The target is the tellurite resistance protein TerB from Enhygromyxa salina.

Target sequence: MAERDRILASLRVWVATAWADGTIADPERAALRRLIGYAQISEAEKAEAQTWLDSPINLEVGDLHELSLVRRQFIYRVAAALTRVDDNVDSAERALLDKLRAALDVDPGEAAEPDPE

Starting nanobody, numbered sequentially rather than by an antibody scheme: QVQLVESGGGLVQAEGSLRLSCLVSGDLFGLYELGWYRQAPGKQREFVARIIAGRYIQYADSVRGRFTISKDNSKKTLYLQMGSLQPEDTAVYYCRLYNFDDYWGQGTQVTVSS

Backbone model:
């Protein structure tokens, strides 16, 4: 999987997660615009990703389940963080996070980290 | 290229405090994940604290309430304020930036004497 395709797919997962209850709160939307703006993808891909903020999109994990554990855990952690913006995690958000965790095959806990050097 | 430089480590007595700093060079400061990890002799590296997507903070249970992570975007610096230090906090502390690529600093030693 090309690096740009991985980044774009991860952004799509985060946006879909943010839509879990049918709305994206303003602080969450601002965070997503920043994540898209800093991504190392083409300007056309950034423009496409920004349109995902205009209406709900479905969660699609695709080939992201094939990534390393560290990368899959990172994707999940950002998704989980986005759903906690207002402290009130409803049942739809919880169900979507559970579906994402299962699709990425990650534990909710800490993974072993590589040694430095 | 991105470089992470930790500072502020040292020797401190139990119940003491230290503040660690991590200067991030390059344009990637604060984008996805910035954090602190530590490794004691003979142990695996463990998570301490992180800031996700520039705003969401998590702590390991062992440090919650004693350590505070923060950042200063204008100085491109990540901080870890460590209070109520105990001998079991003795470790090399590492700054980490994750932006689909994994960047680590070289570490700074914290030693807490009883």

All structures and binding outcomes here are computed predictions, and none has been measured.

## Trial 1: CDR1 and CDR2

What happens when the starting nanobody takes Tyr32Phe, Ile52Met, Arg55Tyr and Tyr56Trp? It ranks worse, so the start remains the parent, the design that each trial builds on and is compared with.

The binder's Tyr32 lies against target Trp14, Leu35 and Phe74 and hydrogen-bonds to the Leu35 backbone. Phe32 lacks the hydroxyl and only grazes TerB. Met52 keeps target Arg77 but loses Val78 and Ala81. Tyr55 and Trp56 gain contacts, apparently too little to compensate.

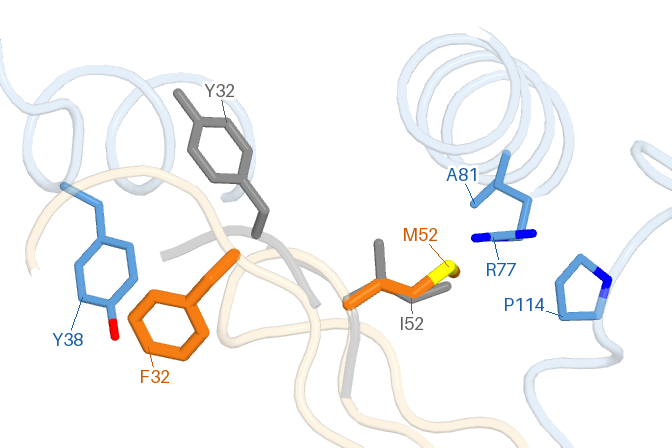
Tyr32Phe and Ile52Met near target Tyr38, Arg77 and Ala81, with the old binder laid onto the new pose, old side chains gray, new ones orange and target residues blue. Throughout, dashed lines are the polar contacts of just the one model drawn; only those that persist from model to model count as bonds in the text.

## Trial 2: Spread along the binder

How do Leu31His, Gln58Lys, Tyr98Leu and Asn99Ser fare? Predicted binding is improved, and all four edits enter the parent.

In CDR3, Leu98 keeps the tyrosine's contact with target Phe74 and adds Val70, a natural partner for an aliphatic side chain. His31 still meets target Tyr38, while Lys58 and Ser99 touch little or nothing. The pose shifts, and the binder's Tyr37 gains a hydrogen bond to target Glu113. No single edit can be credited.

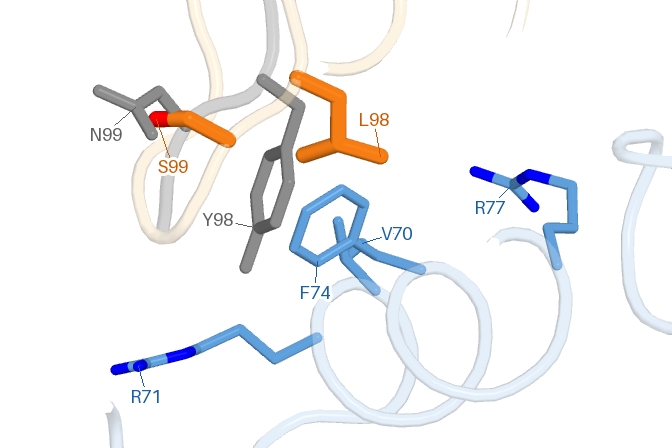
Tyr98Leu and Asn99Ser with target Val70, Arg71, Phe74 and Arg77.

## Trial 3: Rearranging the rings

What about Tyr32Phe, Tyr56Val, Leu98Phe and Phe100Leu? This variant ranks far worse.

The parent's Phe100 rests against target Ile7, Ser10, Trp14 and Phe74. In a shifted pose, Leu100 leaves Ser10 and Phe74 and reaches toward Leu11, Leu35 and Ala39. Phe32 finds extra hydrophobic neighbors but again lacks the hydrogen bond, and His31 loses target Tyr38. Nonpolar contact alone seems a poor substitute for the original fit.

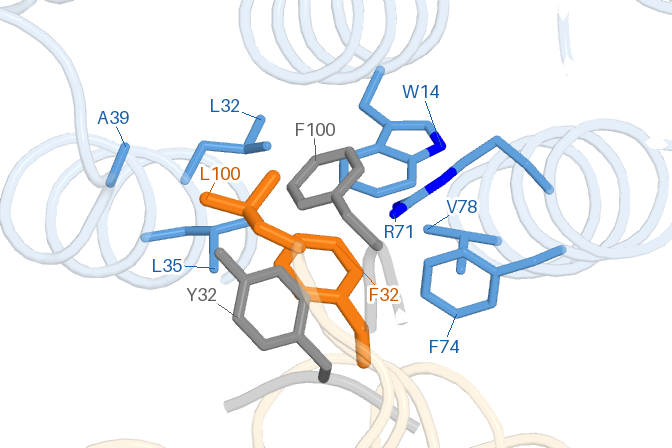
Phe100Leu and Tyr32Phe with target Trp14, Leu35, Arg71 and Phe74.

## Trial 4: Lysines, histidine and methionine

Where do Arg55Lys, Tyr56Lys, Arg96His and Phe100Met lead? Predicted binding is sharply reduced.

The binder loses two salt bridges, from Arg55 to target Glu28 and from Arg96 to target Glu113. Lys56 gives up the tyrosine's contact with target Ala81, and the flexible Met100 leaves target Phe74 for Leu35 and Tyr38. The nanobody docks differently, plausibly because several anchors go at once.

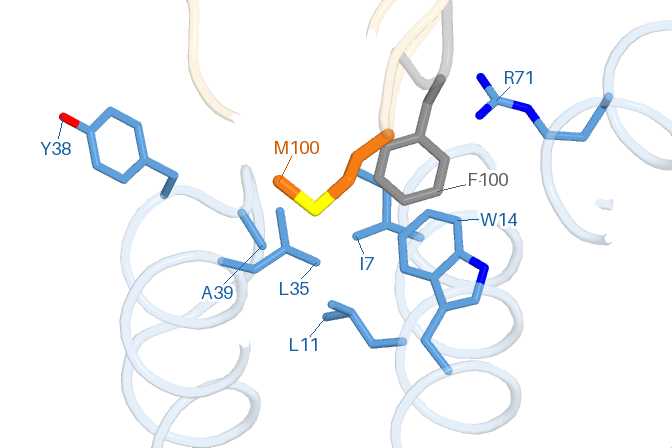
Phe100Met with target Leu11, Trp14, Leu35 and Tyr38.

## Trial 5: Two charged positions

How does the parent respond to Glu33Val and Lys58Phe? It ranks far worse with these edits.

The variant cannot be placed reliably, so only the old contacts offer clues. The binder's Glu33 lies against target Phe74 and forms a salt bridge with Arg77, which valine cannot do. Lys58 has no lasting contact, making the glutamate the likelier loss.

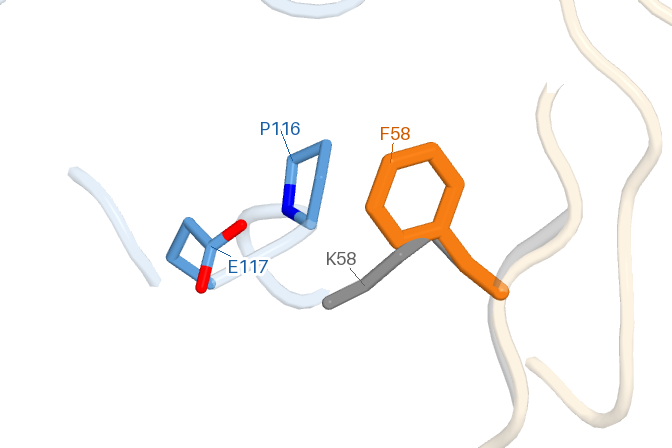
Lys58Phe near target Pro116 and Glu117, with the variant laid onto the parent's pose.

## Trial 6: Across the three loops

What follows from Glu33Arg, Arg50Tyr, Tyr56Lys and Ser99Tyr? Predicted binding drops steeply.

Again, no dependable pose emerges. Arg33 puts a positive charge where the parent pairs with target Arg77, so repulsion is a reasonable suspect. The binder's Arg50, which lies along that same arginine, and Tyr56, beside target Ala81, are also gone, so the cause stays uncertain.

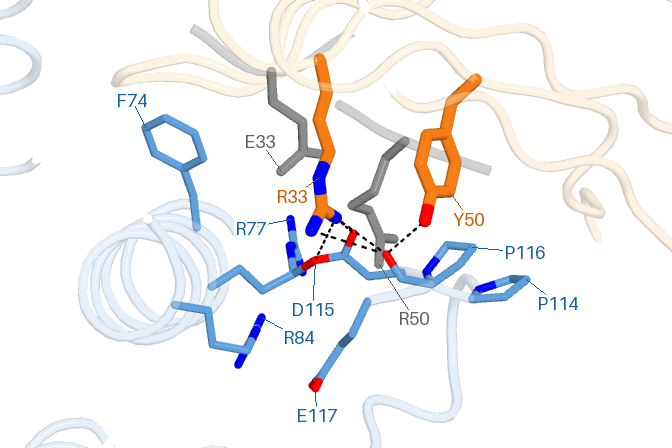
Glu33Arg and Arg50Tyr with target Phe74, Arg77 and Arg84.

## Trial 7: Aspartate and leucine

What do Glu33Asp and Tyr56Leu do? The design ranks far worse, and its position on TerB is unresolved.

Aspartate keeps the negative charge but is one carbon shorter, and may not reach target Arg77 while lying against Phe74. That would fit the other edits at binder position 33, although losing the Tyr56 ring could also matter.

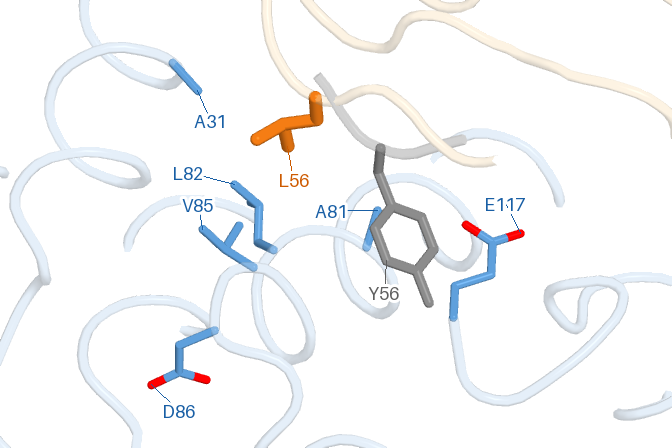
Tyr56Leu with target Ala31, Ala81, Leu82 and Val85.

## Trial 8: Positions 58 and 99

How do Lys58Phe and Ser99Glu compare with the parent? They rank better, and both are carried forward.

Phe58 gives the binder a nonpolar contact with target Ala81, while Glu99 has no regular partner. Elsewhere, Ala53 gains target Leu35 and Asp101 forms a salt bridge with target Arg71, though the hydrogen bond from Tyr37 and the contact between Leu98 and target Val70 disappear. Since Phe58 is tolerated here, Glu33Val looks more responsible for trial 5.

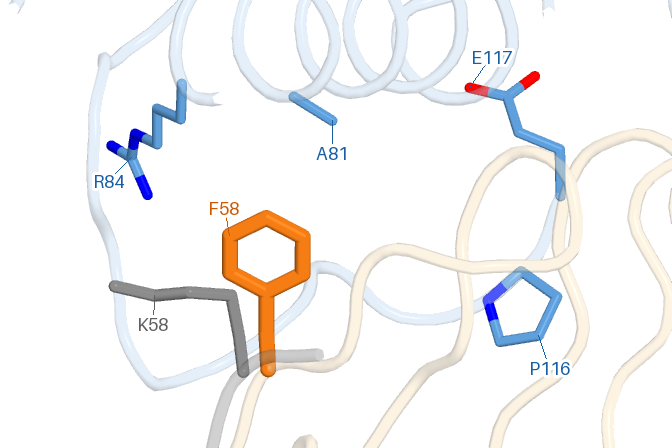
Lys58Phe with target Ala81, Arg84, Pro116 and Glu117.

## Trial 9: CDR1 and CDR3

What is the effect of His31Val with Phe100Arg? Predicted binding is greatly reduced, with no trustworthy pose to inspect.

The parent's His31 contacts target Tyr38, while Phe100 occupies the largely hydrophobic patch around target Ile7, Trp14 and Phe74. Arginine would bring a charge into that patch, close to target Arg71, which is probably costly.

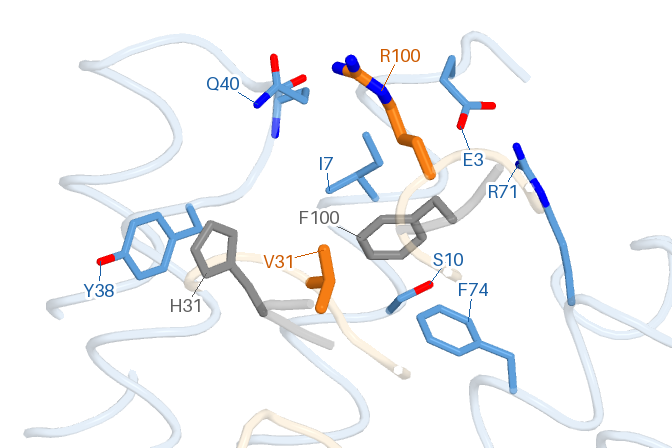
Phe100Arg and His31Val near target Ile7, Tyr38, Arg71 and Phe74, with the variant laid onto the parent's pose.

## Trial 10: Branched and polar side chains

What comes of Leu28Ile, His31Val, Phe58Arg and Glu99Ser? The variant ranks better and becomes the parent, with all four edits.

Val31 contacts target Arg34 and Leu35 as well as Tyr38, suggesting that a compact, nonpolar side chain nestles well against this helix. The binder's Ile28 and Tyr32 also settle against Tyr38, and Tyr56 gains a hydrogen bond to target Glu28. Arg58 and Ser99 only skim the surface, and Asp101 loses its salt bridge. Val31's presence here points to Phe100Arg as the problem in trial 9.

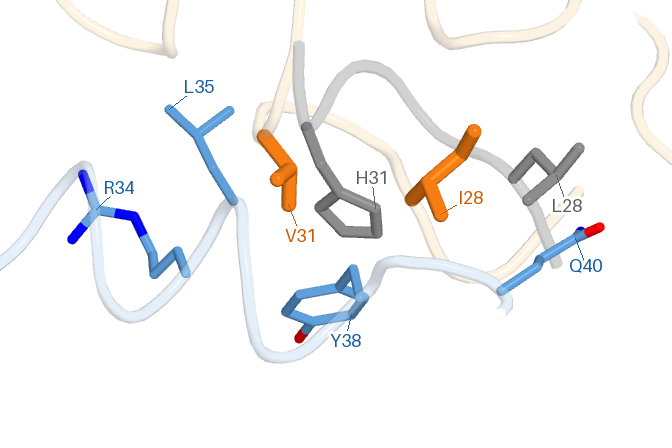
His31Val and Leu28Ile with target Arg34, Leu35, Tyr38 and Gln40.

## Trial 11: Aromatics and a charge reversal

Where do Ala53Tyr, Arg55Phe, Arg58Glu and Leu98Tyr leave the design? It ranks far worse.

New contacts do form: Tyr53 meets target Leu35, Tyr38 and Val78, Phe55 meets Val85, and Glu58 pairs with Arg84. But Val31 loses target Arg34 and Leu35, Ile28 loses Tyr38, and Tyr98 trades Val70 for Arg71. The bulky Tyr53 may be crowding CDR1 off its helix.

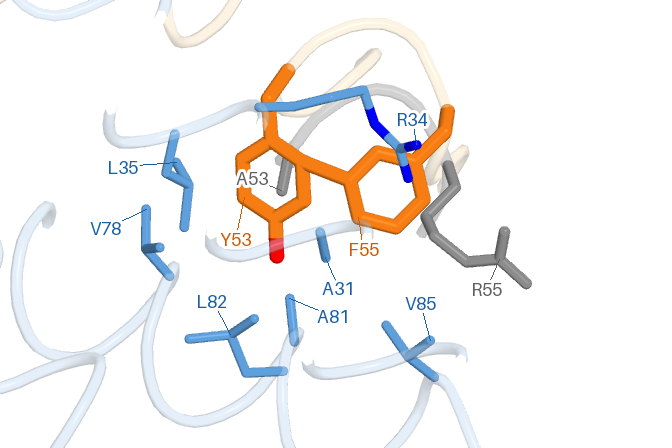
Ala53Tyr and Arg55Phe with target Arg34, Leu35, Val78 and Val85.

## Trial 12: Tyrosine and proline

How about Val31Tyr and Arg55Pro? Predicted binding falls a long way.

Tyr31 keeps target Arg34 and Tyr38 but misses Leu35, and Ile28 comes away from Tyr38. Pro55 drops the arginine's contact with target Pro27, and neighboring Tyr56 loses target Glu28. An oversized ring in CDR1 or a constrained backbone in CDR2 could each be responsible.

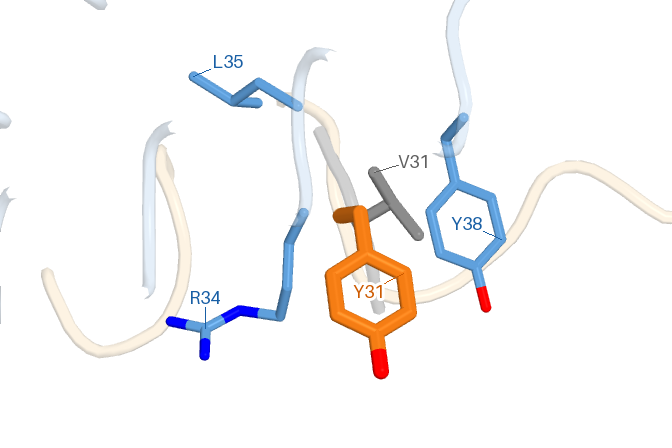
Val31Tyr with target Arg34, Leu35 and Tyr38.

## Trial 13: Glutamine and leucine

What changes with Arg50Gln and Ser99Leu? The result ranks far worse than the parent.

The binder's Arg50 might look like a liability, since it sits beside target Arg77, another positive charge. Yet it also makes close contact with that side chain and forms a salt bridge with target Glu113. Gln50 loses the bridge and most of the contact, while Leu99 adds little. The pose shifts and CDR1 loosens from target Arg34 and Tyr38, so Arg50 may give more than it costs.

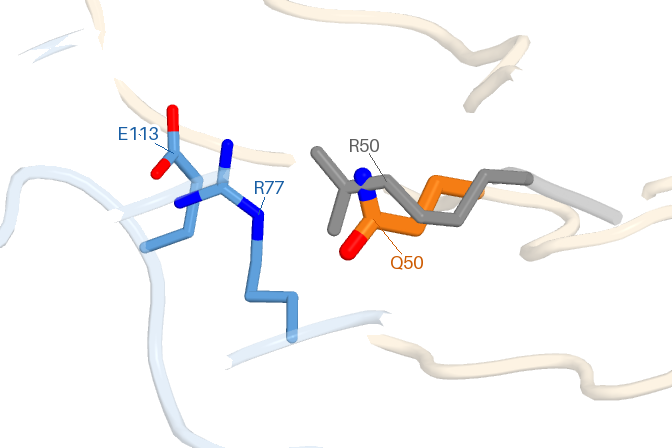
Arg50Gln with target Arg77 and Glu113.

## Trial 14: Mostly CDR3

How do Asp27Glu, Arg96His, Ser99Ile and Asp102Val perform? Predicted binding is much reduced.

Glu27 contacts target Tyr38, His96 has no stable partner, and Val102 merely brushes target Val70, as the aspartate did. Ile99 reaches target Leu35 and Tyr38 in a shifted pose, where Val31 loses Arg34 and Tyr38 and Tyr32 loses Trp14. The isoleucine may be competing with CDR1 for the same surface.

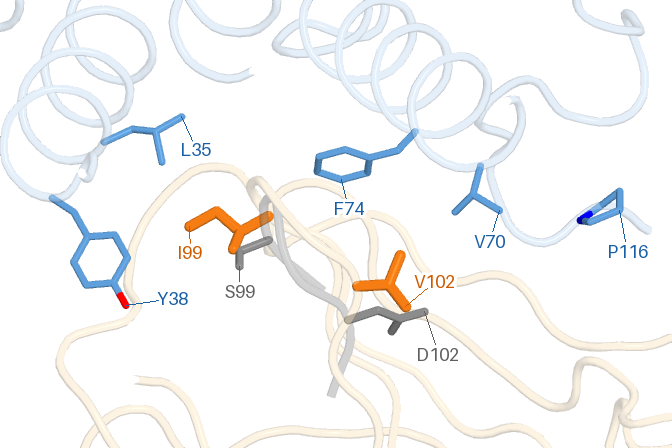
Ser99Ile and Asp102Val with target Leu35, Tyr38, Val70 and Phe74.

## Trial 15: Isoleucine and glycine

What do Val31Ile and Phe100Gly bring? They rank far worse.

Glycine has no side chain to cover target Ile7, Ser10, Trp14 and Phe74. The pose shifts, with Ile31 moving onto Trp14 and Phe74, perhaps into the vacated space. The binder's Tyr32 loses both Trp14 and its hydrogen bond to the target's Leu35 backbone.

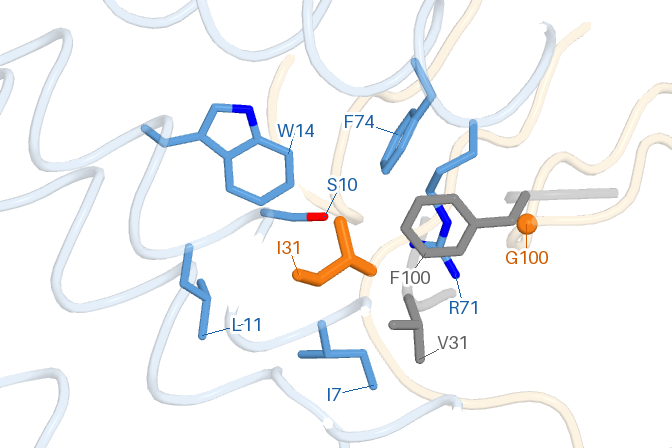
Val31Ile and Phe100Gly near target Ile7, Ser10, Trp14 and Phe74, with the old binder laid onto the new pose.

## Trial 16: Positions 28 and 58

What happens with Ile28Leu and Arg58Gln? Predicted binding is essentially unchanged, and the parent stays.

Leu28 contacts target Tyr38 just as isoleucine does, and Gln58 is as peripheral as the arginine. Arg55 loses target Pro27 and Tyr56 loses target Glu28, at little apparent cost. This hints that Val31 matters more to trial 10's gain than Ile28 or Arg58 does.

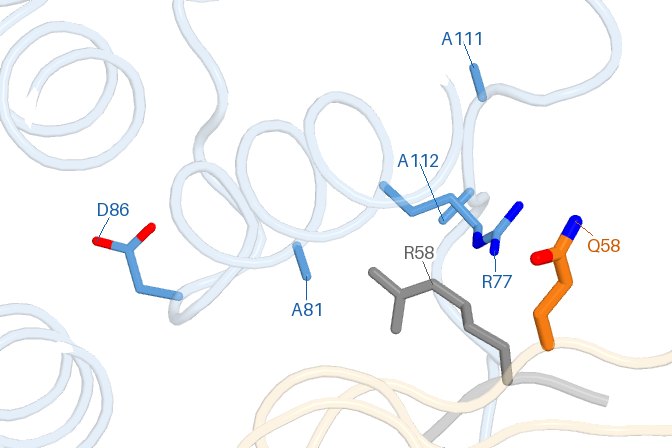
Arg58Gln with target Arg77, Ala81 and Asp86.

## What TerB asks of a binder

The best design is the one from trial 10. It ranks far better than the start, has a confidently predicted interface, and carries Leu28Ile, Leu31Val, Gln58Arg, Tyr98Leu and Asn99Ser.

Final sequence: QVQLVESGGGLVQAEGSLRLSCLVSGDIFGVYELGWYRQAPGKQREFVARIIAGRYIRYADSVRGRFTISKDNSKKTLYLQMGSLQPEDTAVYYCRLLSFDDYWGQGTQVTVSS

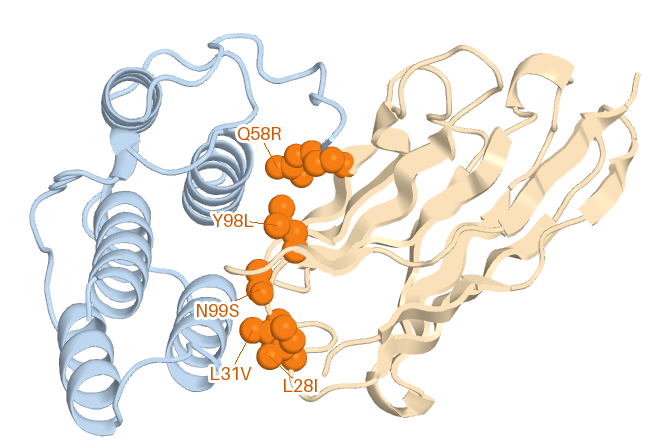
The final complex, with TerB pale blue, the nanobody pale orange and side chains that differ from the start as orange spheres.

Every trial combines edits, so preferences at single positions are inferences. The predictions favor a binder with phenylalanine at 100, covering target Ile7, Trp14 and Phe74, and tyrosine at 32, adding a hydrogen bond to the target's Leu35 backbone. They favor compact valine at 31, against target Arg34, Leu35 and Tyr38, and leucine at 98, against Val70 and Phe74.

Around target Arg77, they favor glutamate at 33 for its charge and reach, arginine at 50 to pair with nearby Glu113, and keeping the binder's Ile52, Tyr56 and Arg96. Position 28 accepts leucine or isoleucine, and 58 tolerates varied chemistry.

The predictions argue against replacing the binder's Tyr32, Glu33 or Phe100, even conservatively, and against large hydrophobic side chains at 53 or 99. Above all, they disfavor new contacts that come at the price of pulling CDR1 away from the target helix carrying Leu35 and Tyr38.